Interviewer: The target is the type IV secretion system putative lipoprotein virB7 from a Cyclobacteriaceae bacterium.

Target sequence: MRKIFLFFMATILLAACSSTQKTTTAKKAPTPEGQWEYSITDTPEGNFSGIMTVSKNGENYTASLNANGNDLPFESFNWNEDEKKATGELYYSGTSVQFQAAMNEDQMEGGLAAMGMVFPFKAMRKK

Starting binder: SKVVFEAEGATITIEKWSLGGRYLAPLRLDFDPNSERGRRIAEKALEIIKRLKPWYLGVKDDFISALIEFKSEKALERFVREIEKLVQ

Predicted structure:
Amino acid sequence: MRKIFLFFMATILLAACSSTQKTTTAKKAPTPEGQWEYSITDTPEGNFSGIMTVSKNGENYTASLNANGNDLPFESFNWNEDEKKATGELYYSGTSVQFQAAMNEDQMEGGLAAMGMVFPFKAMRKK
Amino acid sequence: SKVVFEAEGATITIEKWSLGGRYLAPLRLDFDPNSERGRRIAEKALEIIKRLKPWYLGVKDDFISALIEFKSEKALERFVREIEKLVQ
């Protein structure tokens, strides 16, 4: 028995269960969930950097950008697994900002679009 | 790198980004909505850009803004040449 159906808390700990739940060699596709050290450059208000946190709630994603202790939540954050691309929307000082970035391993790169300008976005997965 | 094409009534700026093995081109087209040539350039550029299914496309009365992915640097350079022909 590998399924932890009835005794879930007790049986999920096997050497695999203490750390690894998947018993096959098939890998789960990486997702954008986690924390990312990001930078946004060349904006009219200068450069921004900090931590982007991406969380999964059921089938939906939520995200935020943190800079200097201030959180700016995304109004939406969507993940396209086939293209390995994230898209989203957030508001900054009342202005809509469109987010689009592609993930490659531990890097995420793309752009933020606001008021007809597109700014480079780069991030590296934390840890 | 950045390329700028200027014509009466329109200015087109294209940058080339190489990100994670992807070839991306941010494009900004500013045009005078009171210029018939400017409007024509913008309309033709928009037709080309829409077919490329950009990551981002913004269209306003006096500018177009886009972020476009290309399969290769060669494809990006062909796009730049196609846009250049609109302002000639």

Designer: The structures and binding effects here are computed predictions, not measurements.

Interviewer: What happens when the binder takes Leu19 to Gln, Phe63 to Leu and Ser65 to His?

Designer: The variant is computed to be unfavorable. Loop residue 19 trades contact with target Glu109 for a hydrogen bond to target Lys122. Leu63 only grazes target Gly116, and His65 loses serine's hydrogen bond to that glycine's backbone. These losses may outweigh the new bond.

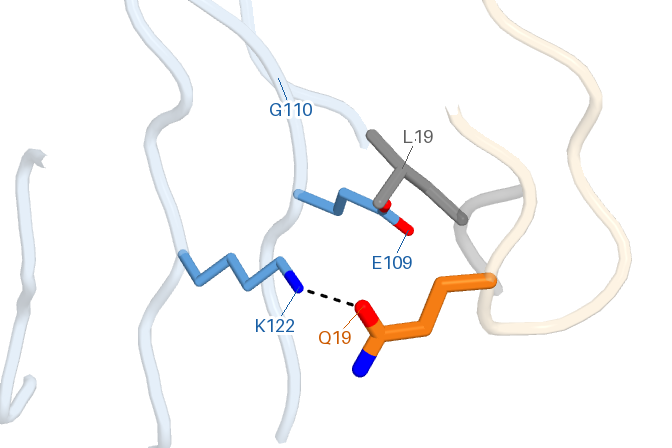
Leu19 to Gln near target Glu109 and Lys122, with the old side chain gray, the new one orange and target residues blue. Here and below, any dashes link polar atoms that lie close in one sampled model; the text counts only contacts that most of the models share.

Interviewer: And Arg22 to Gln with Phe63 to Tyr?

Designer: That is computed to be neutral. Gln22 nearly loses touch with target Ala102, but Tyr63 still rests against target Gly116. Glycine has no side chain, so either flat ring can plausibly lie close.

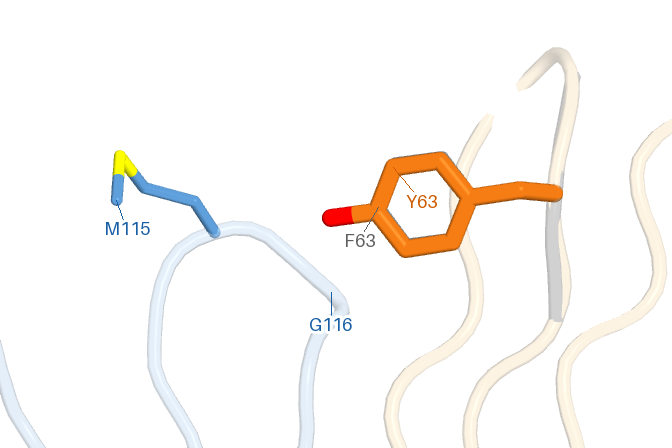
Phe63 to Tyr near target Met115 and Gly116, with the old binder overlaid on the new pose.

Interviewer: What about Leu19 to Gln, Ser65 to Pro and Leu67 to Phe?

Designer: This is computed to be strongly unfavorable. The original residues met target Glu109, Gly116 and Val118 respectively, but the variant cannot be placed reliably. Proline lacks a backbone NH and may disrupt the binder's fifth strand.

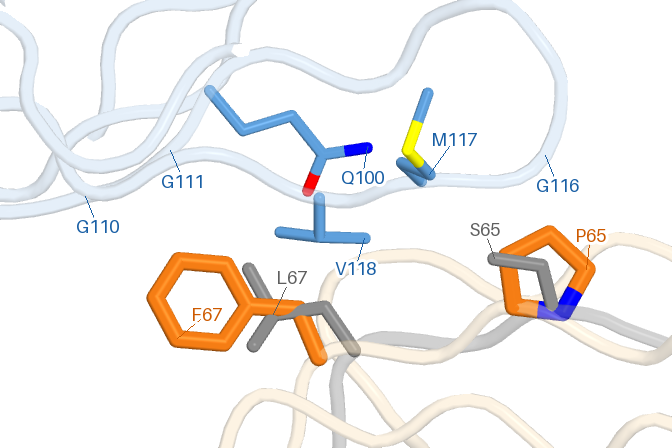
Leu67 to Phe and Ser65 to Pro near target Gly110, Gly116 and Val118.

Interviewer: How do Trp17 to Tyr, Tyr56 to Trp and Phe63 to Ser fare?

Designer: Together they are computed to be favorable, giving the best design so far. The binder shifts, and loop residue 17 leaves target Val118, Phe119 and Pro120 for Glu109, Lys122 and a hydrogen bond to the Phe121 backbone. The larger Trp56 ring spreads beyond target Gln98 and Ala113 to Phe99, Gln100, Gly111, Leu112 and Val118, while binder Leu19 gains target Ala102 through Asn104. This broader coverage may offset Ser63 losing contact and the loss of hydrogen bonds to target Glu109 and Gly116.

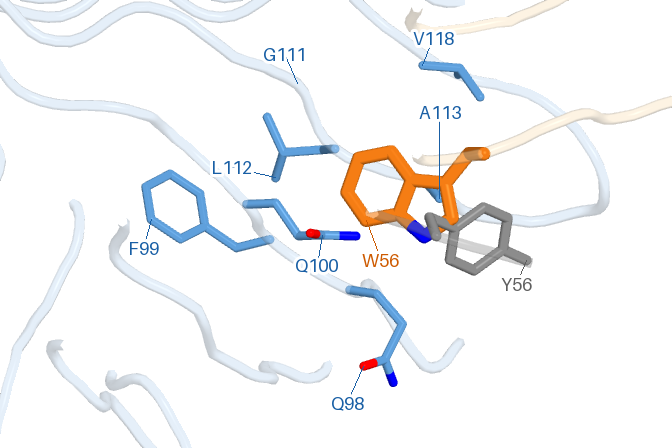
Tyr56 to Trp near target Gln98, Gln100, Ala113 and Val118.

Interviewer: From there, what of Val4 to Ile, Trp56 to Tyr and Ser63 to Phe?

Designer: The computed effect is negligible, so none is kept. Tyr56 covers less surface but hydrogen-bonds to the target's Gly116 backbone, and Phe63 meets target Gly116 and Met117, perhaps an even trade. Position 4 makes no lasting target contact either way.

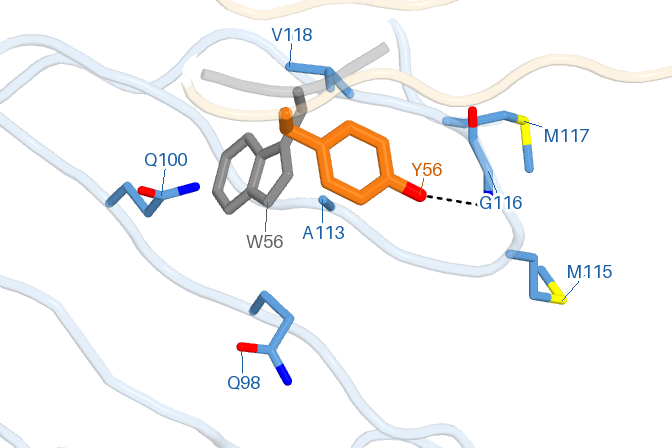
Trp56 to Tyr near target Ala113, Gly116 and Val118.

Interviewer: And Tyr17 to Pro with Ser63 to Phe?

Designer: This pair is computed to be favorable and is carried forward. Pro17 gives up tyrosine's contacts, only brushing target Glu109, but binder Ser18 gains a backbone hydrogen bond to that glutamate, and binder Glu15 reaches target Pro120 and Lys122. Phe63 again covers target Gly116 and Met117. Proline may help shape the loop, though its share is uncertain.

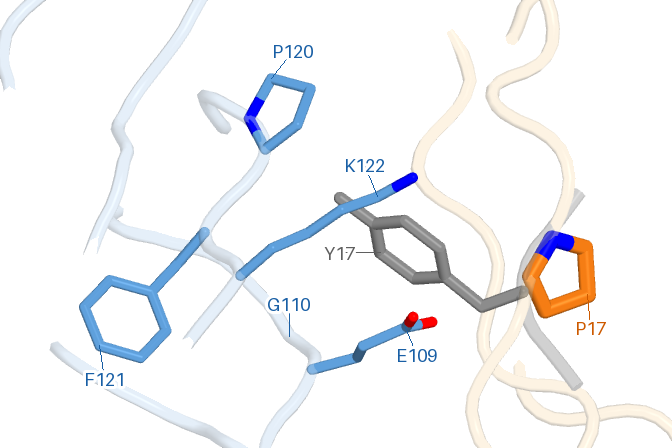
Tyr17 to Pro near target Glu109, Phe121 and Lys122.

Interviewer: What do Ser18 to Leu and Ser65 to Gly do?

Designer: They are computed to be highly unfavorable. Leu18 keeps the backbone hydrogen bond to target Glu109 but loses the hydroxyl's. Gly65 loses serine's contact with target Met117 and its hydrogen bond to the Val118 backbone. Glycine's flexibility could also loosen the strand.

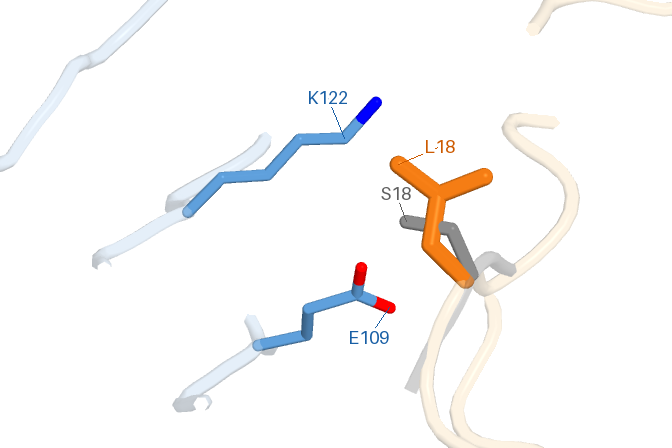
Ser18 to Leu near target Glu109 and Lys122.

Interviewer: How about Ser18 to Arg, Ala66 to Val and Leu67 to Tyr?

Designer: That set is computed to be very unfavorable. Despite its complementary charge, Arg18 only skims target Glu109, losing serine's hydrogen bonds. Val66 loses a faint contact with target Val118, and Tyr67 stays against target Gly110. Binder Lys2 loses its salt bridge to target Asp42, and binder Glu15 leaves target Pro120 and Lys122, suggesting that added bulk disturbs the fit.

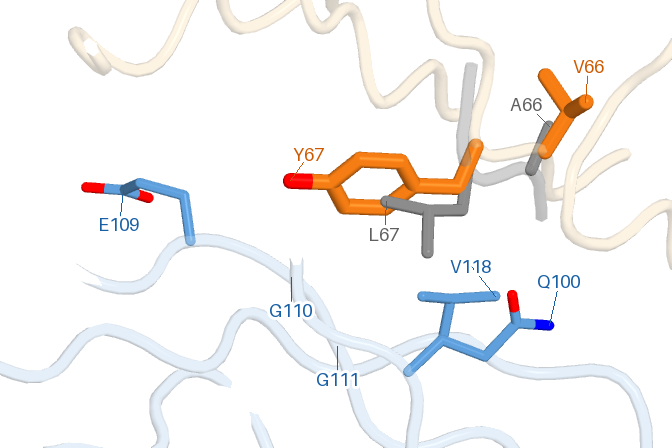
Leu67 to Tyr and Ala66 to Val near target Gly110 and Val118.

Interviewer: And Leu19 to Phe, Arg22 to Lys and Leu24 to Val?

Designer: The result is computed to be unfavorable. Phe19 still meets target Asn104, Gln107 and Glu109 and adds Met108, but loses Ala102, Met103 and the backbone hydrogen bond to Glu109. Lys22 bonds to the target backbone at Glu83, whereas arginine's forked tip also reached Lys84. The shorter Val24 scarcely reaches target Gly110.

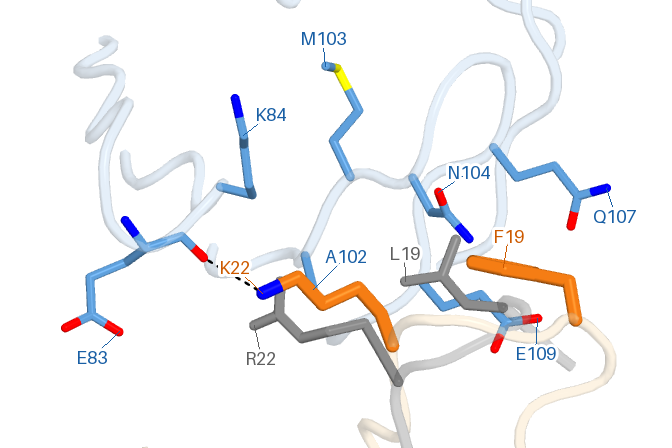
Leu19 to Phe and Arg22 to Lys near target Glu83, Lys84, Asn104 and Glu109.

Interviewer: What follows from Pro17 to Ile, Pro26 to Val and Leu27 to Phe?

Designer: They are computed to make little difference. Ile17 leans more fully on target Glu109, Val26 adds target Val118 to its Pro120 contact, and Phe27 has no lasting target contact. The extra packing may compensate for binder Ser18 losing its hydrogen bonds to target Glu109.

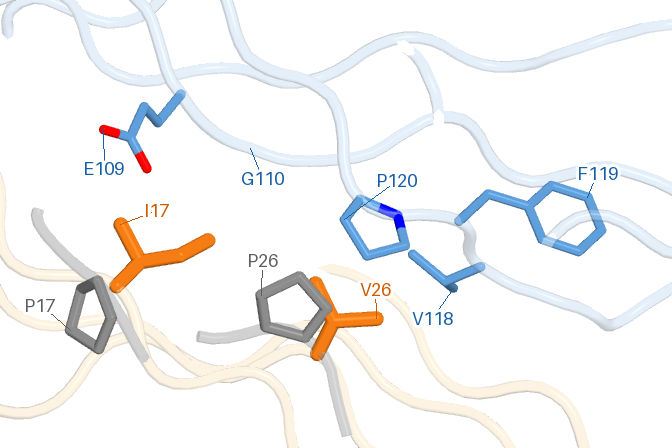
Pro26 to Val and Pro17 to Ile near target Glu109, Val118 and Pro120.

Interviewer: What about Leu19 to Ser, Leu24 to Asp and Trp56 to Val?

Designer: This variant is computed to be severely unfavorable. No dependable placement emerges. The old side chains covered the target around Ala102, Gly110 and Ala113 respectively, so shrinking them probably removes too much hydrophobic surface. Asp24 might also repel target Glu109.

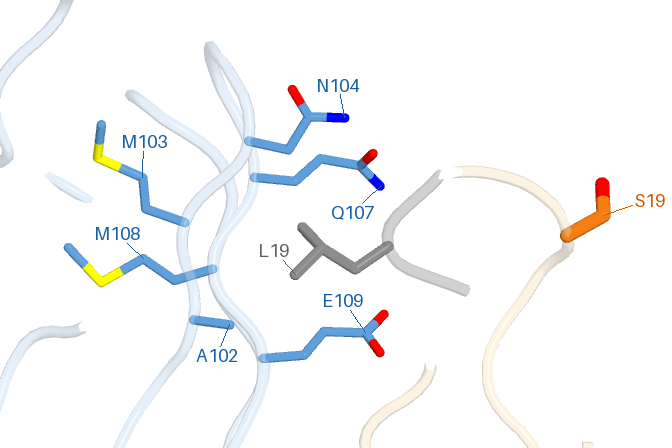
Leu19 to Ser near target Ala102, Asn104 and Glu109, with the variant overlaid on the earlier pose.

Interviewer: And Lys60 to Val, Phe63 to Ile and Leu67 to Asn?

Designer: These are computed to be sharply unfavorable. Val60 settles against target Gly116 and Met117, but Ile63 largely loses the ring's contact there. Asn67 replaces packing against target Gly110 with a hydrogen bond to its backbone, and binder Leu24 leaves that glycine too. The polar bond may be a poor substitute for nonpolar cover.

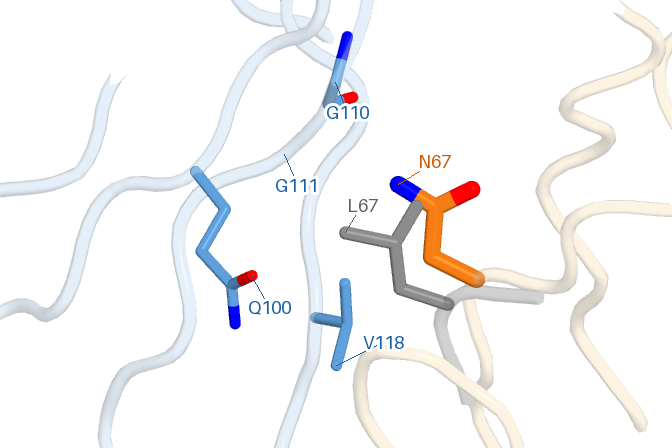
Leu67 to Asn near target Gly110 and Val118.

Interviewer: How do Val4 to Ile, Arg28 to Lys and Trp56 to Tyr turn out?

Designer: They are computed to be favorable, making this the best design so far. In the fourth strand, Tyr56 keeps tryptophan's contacts with target Ala113, Gly116 and Val118 and adds a hydrogen bond to the Gly116 backbone. Lys28 has less contact with target Met117 than arginine did, and Ile4 stays off the interface. The new bond is a plausible cause, but Ile4 and Tyr56 were part of a neutral variant earlier, so context may matter.

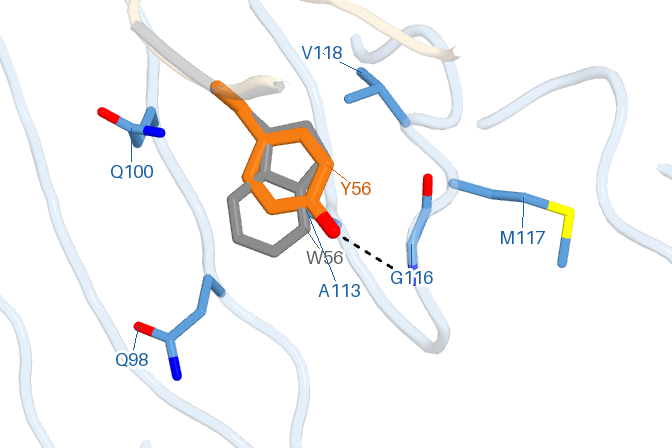
Trp56 to Tyr near target Ala113, Gly116 and Val118.

Interviewer: On that design, what of Pro17 to Lys, Ser18 to Gly and Ala66 to Ser?

Designer: The computed outcome is essentially unchanged. Lys17 forms a salt bridge with target Glu109, perhaps offsetting Gly18's lost hydrogen bonds there and binder Glu15's lost salt bridge to target Lys122. Ser66, like alanine, only brushes target Val118.

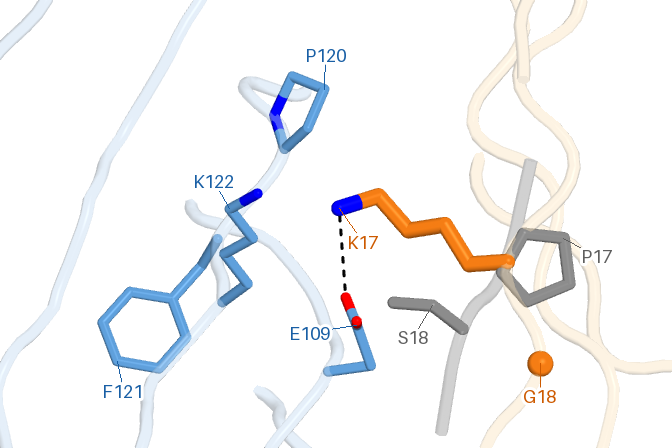
Pro17 to Lys and Ser18 to Gly near target Glu109 and Lys122.

Interviewer: And Arg22 to Lys with Trp55 to Lys?

Designer: The pair is computed to be unfavorable. Lys22 touches target Glu83 but loses arginine's hydrogen bonds to the Glu83 and Lys84 backbone. Trp55 lay across target Lys85, Gln100, Ala101 and Ala102, with a backbone hydrogen bond to Gln100. Lys55 keeps only packing against Gln100 and brings positive charge near Lys85, probably causing repulsion.

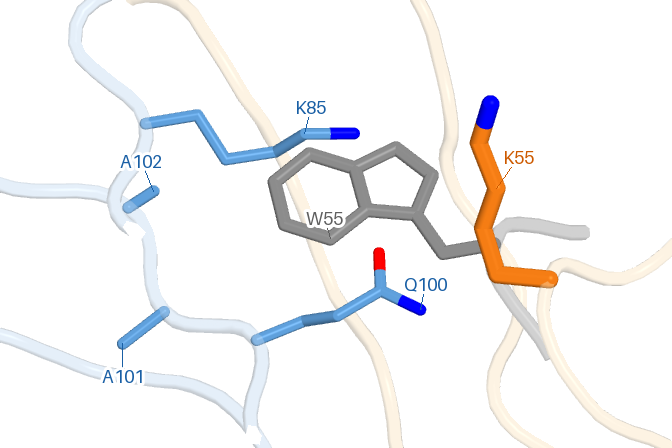
Trp55 to Lys near target Lys85, Gln100 and Ala102.

Interviewer: What about Lys16 to Gln, Arg22 to Gln and Trp55 to Gln?

Designer: That is computed to be heavily unfavorable. Gln16 loses a faint contact with target Lys122, and Gln22 exchanges arginine's hydrogen bonds for contact with target Ala102. Gln55 hydrogen-bonds to target Lys85 and touches Gln100 but leaves the alanines. With no charge clash here, the missing ring and arginine bonds are likelier causes.

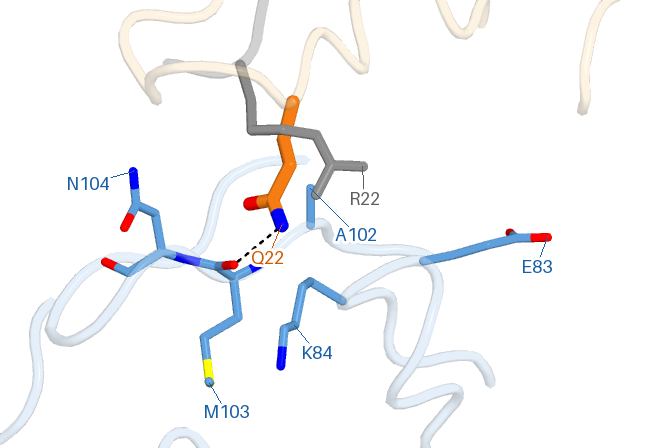
Arg22 to Gln near target Glu83, Lys84 and Ala102.

Interviewer: Which design is best overall?

Designer: The one carrying Val4 to Ile, Trp17 to Pro and Arg28 to Lys relative to the start. It is computed to be far more favorable than the starting binder, with a confidently predicted interface.

Final binder: SKVIFEAEGATITIEKPSLGGRYLAPLKLDFDPNSERGRRIAEKALEIIKRLKPWYLGVKDDFISALIEFKSEKALERFVREIEKLVQ

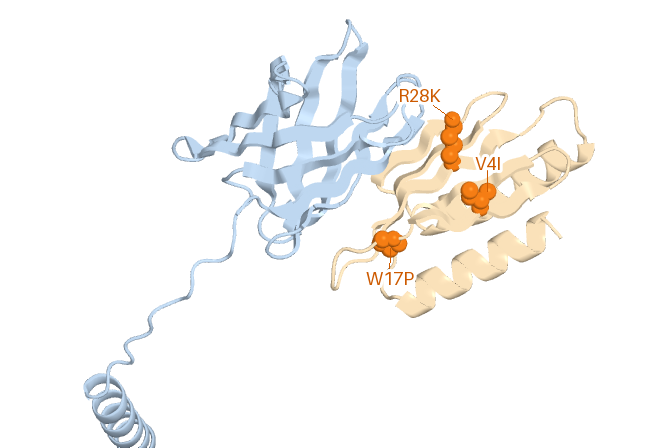
The final complex, with the target pale blue, the binder pale orange and side chains that differ from the start as orange spheres.

Interviewer: What does this target want from a binder?

Designer: The predictions favor hydrophobic cover over its strands, supported by hydrogen bonds to its backbone. On the binder, that means Trp55 over target Gln100 through Ala102, Tyr56 and an aromatic residue at 63 around target Gly116, Leu19 between target Ala102 and Glu109, and Leu24 and Leu67 over target Gly110. Binder Arg22 and Ser65 supply hydrogen bonds to the target backbone at Glu83, Lys84 and Val118, while binder position 17 accepts varied side chains.

Because substitutions came in groups, individual roles remain inferences. Still, the predictions argue against small or polar replacements for Trp55 and those leucines, bulk at binder position 18, replacing binder Ser65, and positive charge beside target Lys85.